Target, the GSKIP domain-containing protein from Triatominae: MDDNSPEHDWRAEAAAVVQDVQELVKDISVSSDLQSSNKVIFLNLTTLENNSFTVELSTLGFRIVGSAHNSVNEITSYDQHYYDTPYALLSKVSQSFHERLSSCLAEKLLALGE

Starting binder, a nanobody (VHH): EVQLVESGGGLVQPGGSLRLSCAASGFLIKFYLMSWVRQAPGKGLEWIGRITPEGDTDYNPSLKSLVTISRDNSKNTLYLQMNSLRAEDTATYYCARLPLLYSLLPGNDIDAMQYWGQGTTVTVSS

A model of the two together, with the target as the first chain:
Amino acid sequence: MDDNSPEHDWRAEAAAVVQDVQELVKDISVSSDLQSSNKVIFLNLTTLENNSFTVELSTLGFRIVGSAHNSVNEITSYDQHYYDTPYALLSKVSQSFHERLSSCLAEKLLALGE
Amino acid sequence: EVQLVESGGGLVQPGGSLRLSCAASGFLIKFYLMSWVRQAPGKGLEWIGRITPEGDTDYNPSLKSLVTISRDNSKNTLYLQMNSLRAEDTATYYCARLPLLYSLLPGNDIDAMQYWGQGTTVTVSS
Repeated sequence: MDDNSPEHDWRAEAAAVVQDVQELVKDISVSSDLQSSNKVIFLNLTTLENNSFTVELSTLGFRIVGSAHNSVNEITSYDQHYYDTPYALLSKVSQSFHERLSSCLAEKLLALGE
Repeated sequence: EVQLVESGGGLVQPGGSLRLSCAASGFLIKFYLMSWVRQAPGKGLEWIGRITPEGDTDYNPSLKSLVTISRDNSKNTLYLQMNSLRAEDTATYYCARLPLLYSLLPGNDIDAMQYWGQGTTVTVSS
């Protein structure tokens, strides 16, 4: 699969991620400073606790690559784990994420009941 | 460009089996909630089931014993295996992508589906 998508639109993939999680974080956006490629794109994340991270998105999943925006360095305070979803990543780095997610799910559930 | 293309439909006898495919392009299915729905002639859309990025499946209780959803992430393809087909299973079958947040809600919400395929028609007839 990786070789079969050399022209994958990582900006579109990242935009979908931003749309999916923007209500659950303080801010998330595609990094304009870190150069994307046909294999990877970077997201700048600010959690509800006002902690900043750089997140790498690739076919392997989501990985924390920096403990500040626009920063790729050898960060060993977080494992080199690839998460399958942004929710799994947020569960690790944002204490308030679970409460916010519960509130969002409750709102969506009430809307479905209408 | 996001595209979903269903295939594998056709004429099948009652009691038969069929596997439908949904080839995705423009996105990686491994990152999304993916689902199957169907529409019998003259009827509304009926949710069949879904598969999450983690690989967990959930099914319409009325169809659970007859269907299995799977995927092959290396081929970016979603599958629907149907067994013990009946005339009432005659329908056009669609695959769809949903926002990931809906994987955390009970059931599946047809109104939230972002992208749809063109469908593949299954006819169950003796």

The site is built from helices, loops and a little strand. The binder's CDR1 meets the target around H8, E13 and L57 to F62, while CDR3 lies across target T85 to Y87 and a leucine-rich helix carrying target L101, L105, K108 and L109.

Numbering is sequential along each chain, with no antibody scheme, and residues belong to the binder unless marked as the target's. Each mutant is made from and compared with the parent, the best design so far. All structures and binding effects here are computed rather than measured.

## Y32→R and P106→I

Y32→R with P106→I leaves the ranking about the same, so the parent stays. In CDR1, Y32 hydrogen-bonds to target E13 and rests against E13 and A16, whereas arginine forms salt bridges with target E13 and D20. In CDR3, I106 loses proline's contact with target L109, and packing on target Y87 and L112 is also reduced. The gains and losses may cancel.

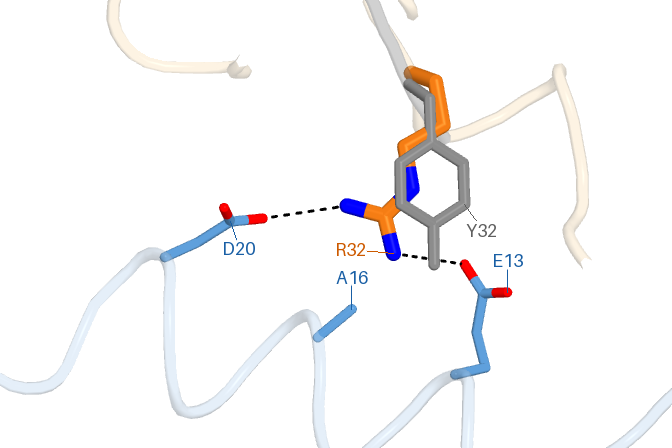
Y32→R beside target E13, A16 and D20, with the old side chain gray, the new one orange and target residues blue. In every panel, a dashed line is a polar contact in that particular model; a bond that most other predictions lack is treated as absent in the text.

## L28→Q and P106→V

Combining L28→Q and P106→V is computed to be strongly unfavorable. In the parent, L28 lies against target H8 and P106 against target L109, but the mutant cannot be placed reliably. A polar glutamine may suit the first contact poorly, or losing proline may loosen CDR3.

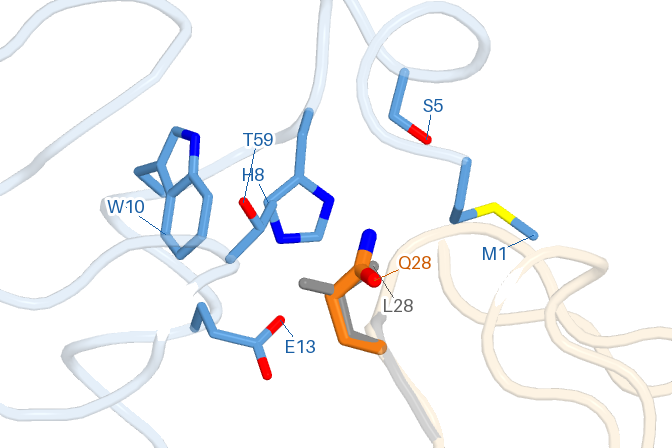
L28→Q overlaid on the parent's pose, near target H8, W10 and E13.

## K30→R and Q114→E

With K30→R and Q114→E, the modelled interface improves, and this mutant becomes the parent. R30 keeps lysine's hydrogen bond to the backbone of target T59 and adds a salt bridge with target D84, although packing on target E13 and L112 is trimmed elsewhere. Position 114 in CDR3 makes no lasting contact either way. Arginine's broad guanidinium group, able to serve both partners, is the likelier cause, though it is not tested alone.

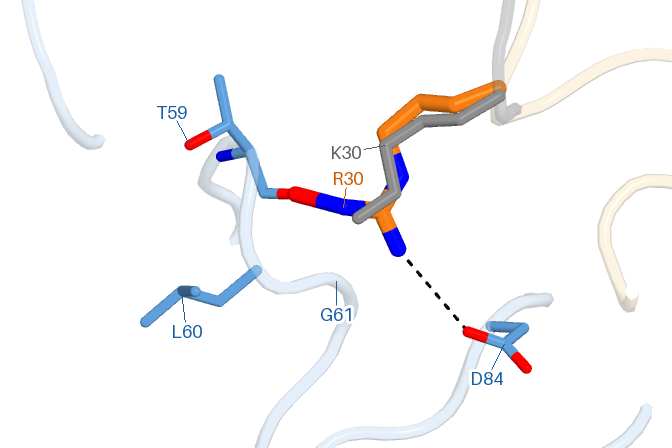
K30→R with target T59, L60, G61 and D84.

## L28→I and L104→F

L28→I and L104→F are expected to leave affinity essentially unchanged and are not kept. I28 retains leucine's packing on target H8 and W10 and its backbone hydrogen bond to target E13, which it now also leans against. In CDR3, F104 covers target Y87, L101 and L105 just as leucine does.

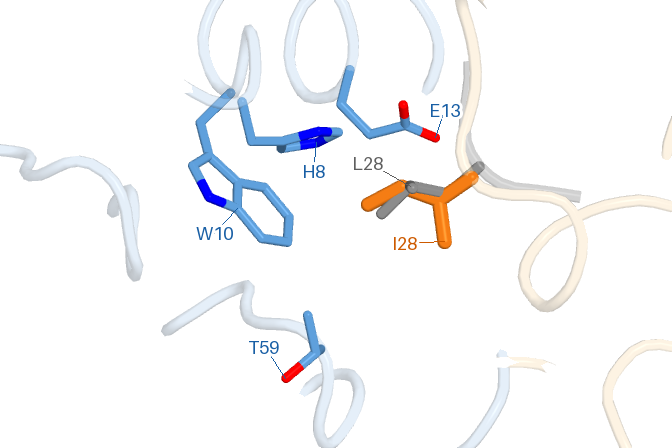
L28→I among target H8, W10, E13 and T59.

## R30→K and L105→F

The mutant carrying R30→K and L105→F ranks far lower, with no dependable pose. In the parent, R30 pairs with target D84, and binder L105 sits on target L105 and L109. Lysine is tolerated in the starting design, so suspicion falls mainly on phenylalanine, which may be too bulky for this part of the helix.

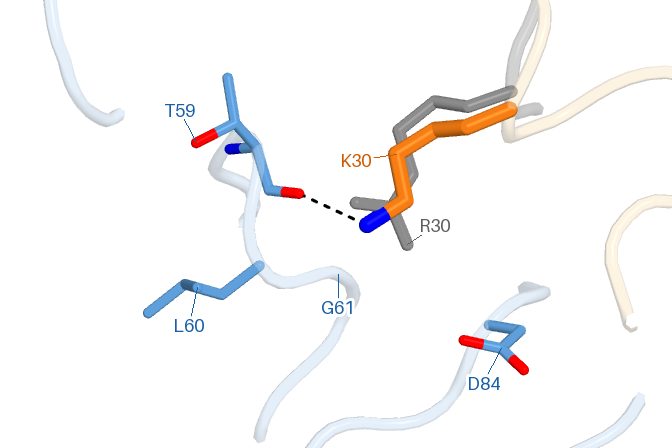
R30→K near target T59, L60, G61 and D84.

## F31→S and L100→N

After F31→S and L100→N, the modelled interface deteriorates sharply. The parent's F31 nestles among target W10, L57, G61 and F62, while L100 covers target T85, P86 and Y87. Small polar replacements probably give up hydrophobic burial in both CDRs, and no clear binding mode emerges.

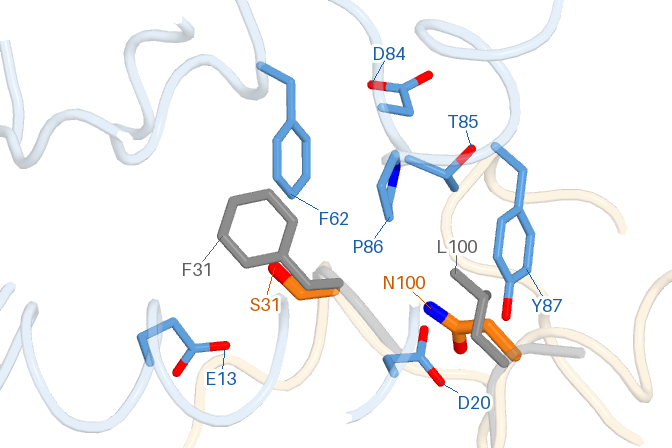
F31→S and L100→N superimposed on the parent's pose, with target F62, T85, P86 and Y87.

## E54→T and L104→F

Together, E54→T and L104→F are computed to be neutral, and the parent is retained. In CDR2, threonine touches target D84 as glutamate does, and F104 again preserves leucine's contacts. Extra packing appears elsewhere, on target E13, A16 and K108, without lifting the rank.

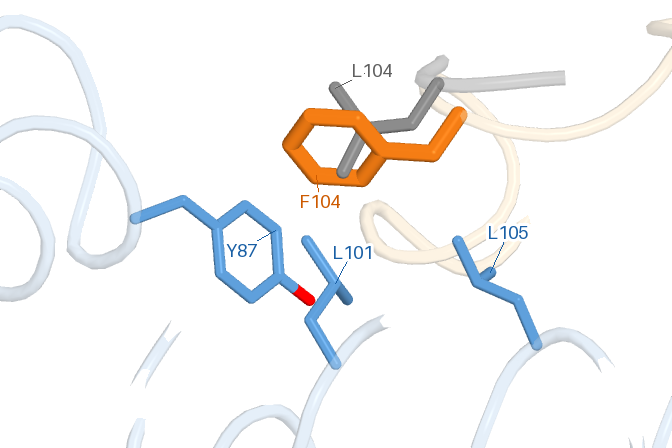
L104→F against target Y87, L101 and L105.

## F31→V and L101→F

F31→V with L101→F is expected to reduce affinity greatly, and the pose becomes uncertain. The parent's L101 makes a backbone hydrogen bond to target Y87 and fits among target Y87, C104, L105 and K108. Both substitutions remain hydrophobic, which points to shape: phenylalanine may crowd this spot, while valine may underfill the space F31 occupies.

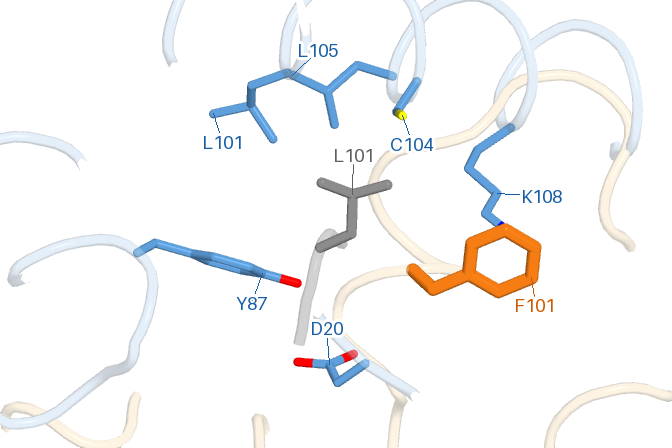
L101→F laid onto the parent's pose, near target Y87, C104, L105 and K108.

## R30→N and F31→Y

With R30→N and F31→Y, the modelled interaction gets much weaker, leaving no trustworthy pose. Asparagine is short and neutral, so it cannot reproduce the salt bridge to target D84. Tyrosine keeps the ring, but its hydroxyl may be hard to accommodate beside target L57 and F62.

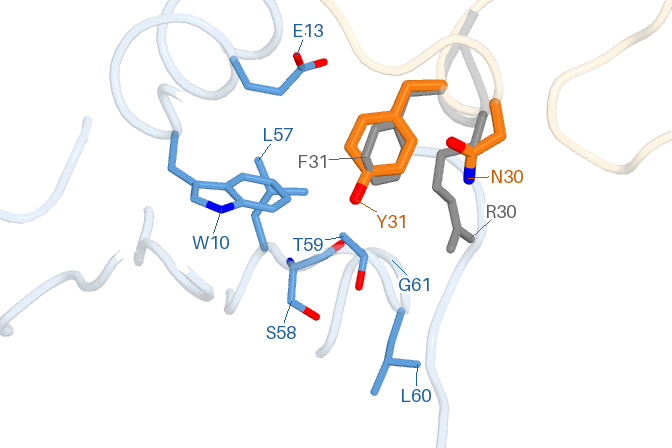
F31→Y and R30→N overlaid on the parent's pose, with target W10, E13 and L57 to G61.

## R30→W and F31→E

R30→W plus F31→E ranks far below the parent and yields no convincing complex. Tryptophan removes the positive charge facing target D84. Glutamate puts a negative charge into a largely nonpolar patch near target E13, where it is probably costly to bury.

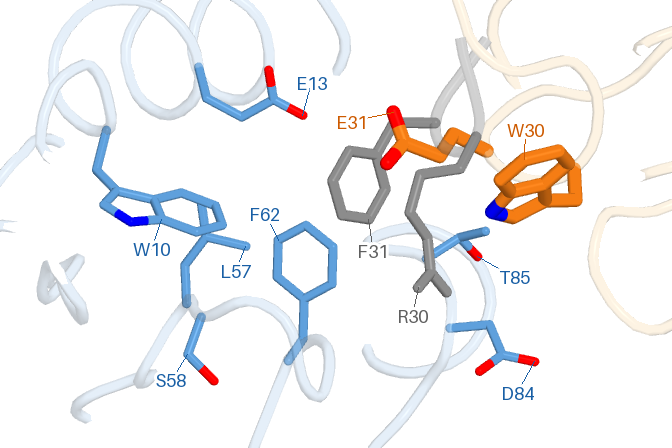
F31→E and R30→W with target W10, E13, L57, F62 and D84.

## F27→R and L101→D

The pair F27→R and L101→D is computed to be highly unfavorable, and its placement is unresolved. In the parent, F27 of CDR1 only grazes target H8 and E13, whereas L101 is packed between target Y87 and the leucine-rich helix. Burying aspartate is the more obvious penalty, though F27 might also support CDR1's shape.

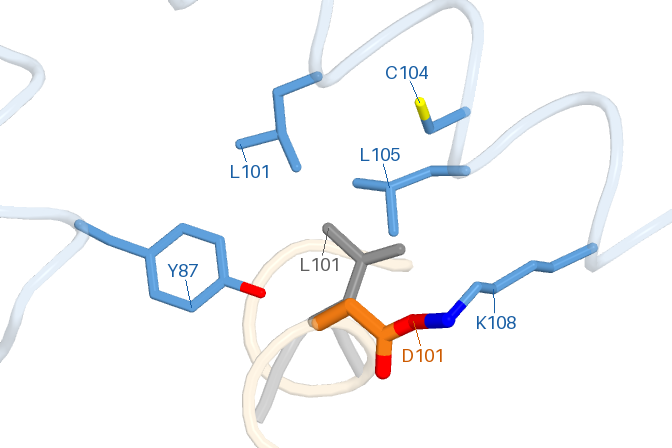
L101→D among target Y87, L101, C104, L105 and K108.

## L104→I and A112→S

L104→I and A112→S make the modelled interaction much weaker, with no reliable pose. The parent's A112 merely brushes target L112, and position 104 accepts phenylalanine, so the contacts offer no clear explanation. Isoleucine's branch next to the backbone may disturb the fit of CDR3.

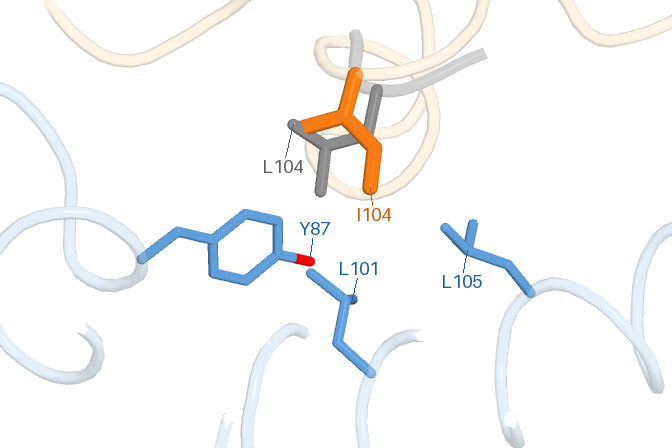
L104→I beside target Y87, L101 and L105.

## L101→I and D109→N

L101→I with D109→N is expected to enhance affinity, and both pass into the new parent. I101 keeps the backbone hydrogen bond and the packing on target Y87, L105 and K108, but drops target C104. Position 109 in CDR3 stays at the fringe of target L112, and Y32 regains packing on target E13. These small shifts do not reveal which substitution helps.

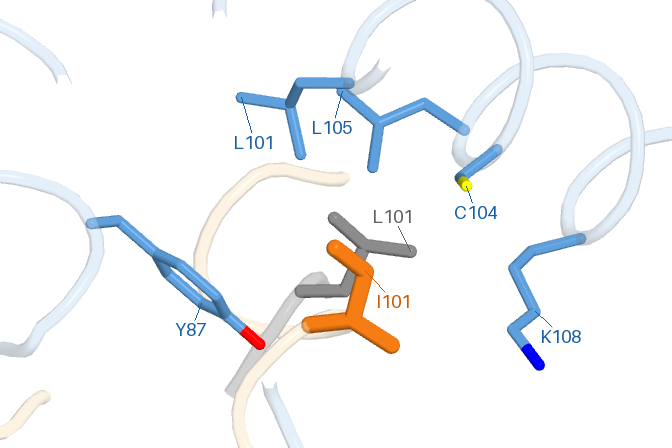
L101→I with target Y87, L101, C104, L105 and K108.

## L28→D and Y32→L

Under L28→D and Y32→L, the modelled interface deteriorates severely, and the binder finds no well-defined position. Aspartate replaces a nonpolar contact with target H8 and W10 and may repel target E13. Leucine also lacks the hydroxyl with which Y32 can bond to that glutamate.

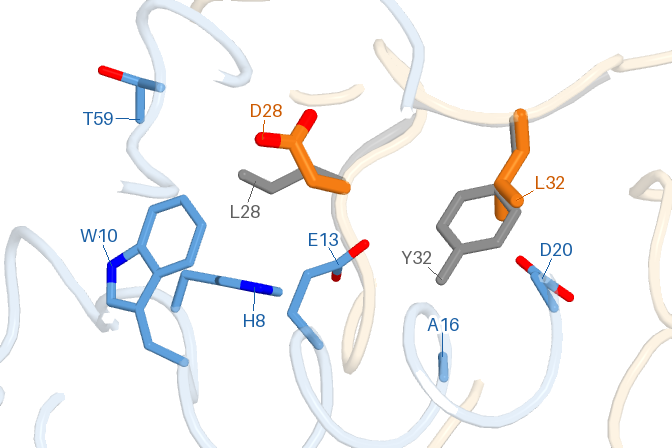
L28→D and Y32→L superimposed on the parent's pose, near target H8, W10, E13 and A16.

## L28→I and R30→T

The L28→I and R30→T mutant ranks lower. I28 still meets target H8 and W10 but loses the backbone hydrogen bond to target E13. T30 hardly reaches target D84, giving up both that salt bridge and the bond to target T59. Since I28 is tolerated in an earlier mutant, losing arginine is the likelier cause.

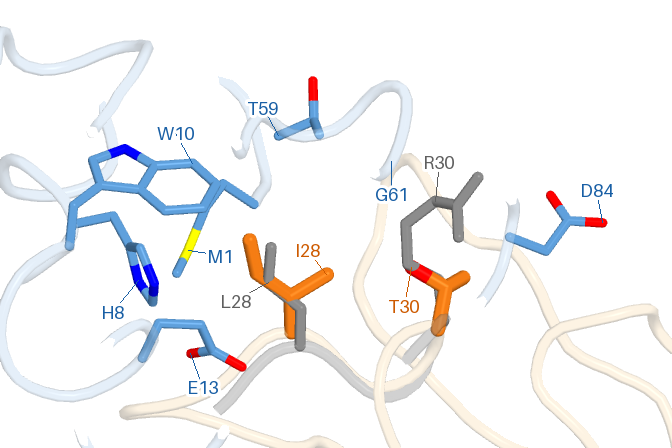
L28→I and R30→T with target H8, W10, E13, T59 and D84.

## L98→A and D111→A

L98→A and D111→A are computed to be favorable, giving a new parent. Both lie in CDR3, where position 98 has no persistent target contact and position 111 only skims target L112, before and after. Direct contacts do not explain the gain, though smaller side chains might let the loop settle better.

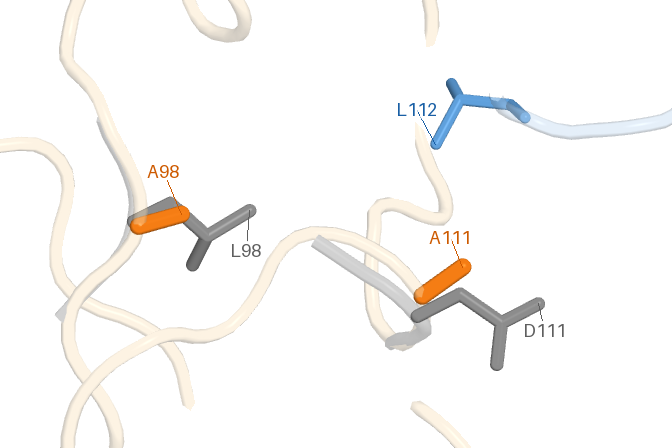
D111→A and L98→A with target L112.

## F31→R and Y102→E

F31→R with Y102→E is expected to reduce affinity sharply. R31 forms a salt bridge with target E13 and a hydrogen bond to the backbone of target S58, but of the ring's packing partners it keeps only target F62. In CDR3, Y102 rests on target K108 and L112, while glutamate scarcely meets that lysine. Hydrogen bonds from L28 to target E13 and from R30 to target L60 also disappear. The new polar contacts, and some added packing elsewhere, apparently cannot cover these losses.

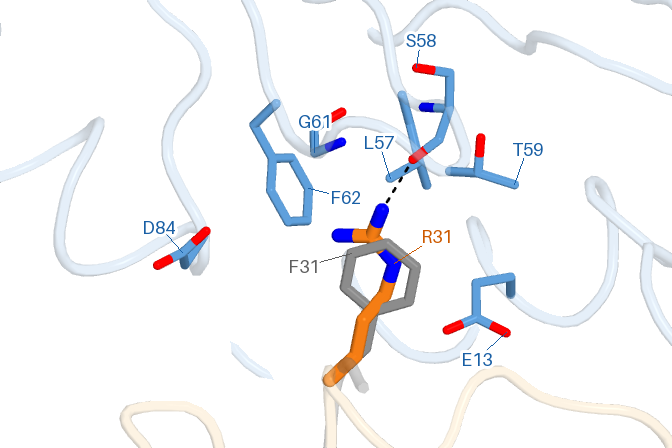
F31→R among target E13, L57, S58 and F62.

## What this target wants

The best design carries K30→R, L98→A, L101→I, D109→N, D111→A and Q114→E. It ranks far above the start, and its interface is predicted with confidence.

Final sequence: EVQLVESGGGLVQPGGSLRLSCAASGFLIRFYLMSWVRQAPGKGLEWIGRITPEGDTDYNPSLKSLVTISRDNSKNTLYLQMNSLRAEDTATYYCARAPLIYSLLPGNNIAAMEYWGQGTTVTVSS

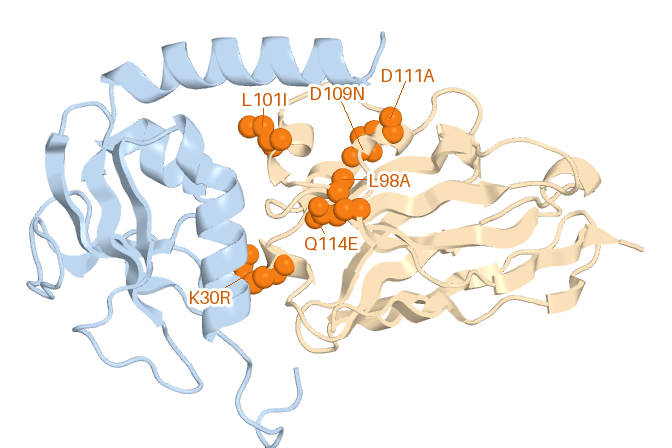
The final complex, with the target pale blue, the binder pale orange and side chains that differ from the start as orange spheres.

In CDR1, the predictions favor leucine or isoleucine at 28 against target H8 and W10, arginine at 30 linking target D84 to the T59 and L60 backbone, and phenylalanine at 31 among target W10, L57 and F62. Position 32 appears to suit a hydrogen-bond donor for target E13, either tyrosine or arginine.

In CDR3, they favor a hydrophobic surface: L100 over target T85 to Y87, I101 with its backbone bond to target Y87, Y102 on target K108 and L112, leucine or phenylalanine at 104, and leucine at 105.

They disfavor mutants that replace F31, remove the positive charge at 30, or put polar or charged side chains at the hydrophobic contacts. Even conservative substitutions, such as isoleucine at 104 or phenylalanine at 105, call for caution. Because the substitutions come in pairs, each preference for a single position remains an inference.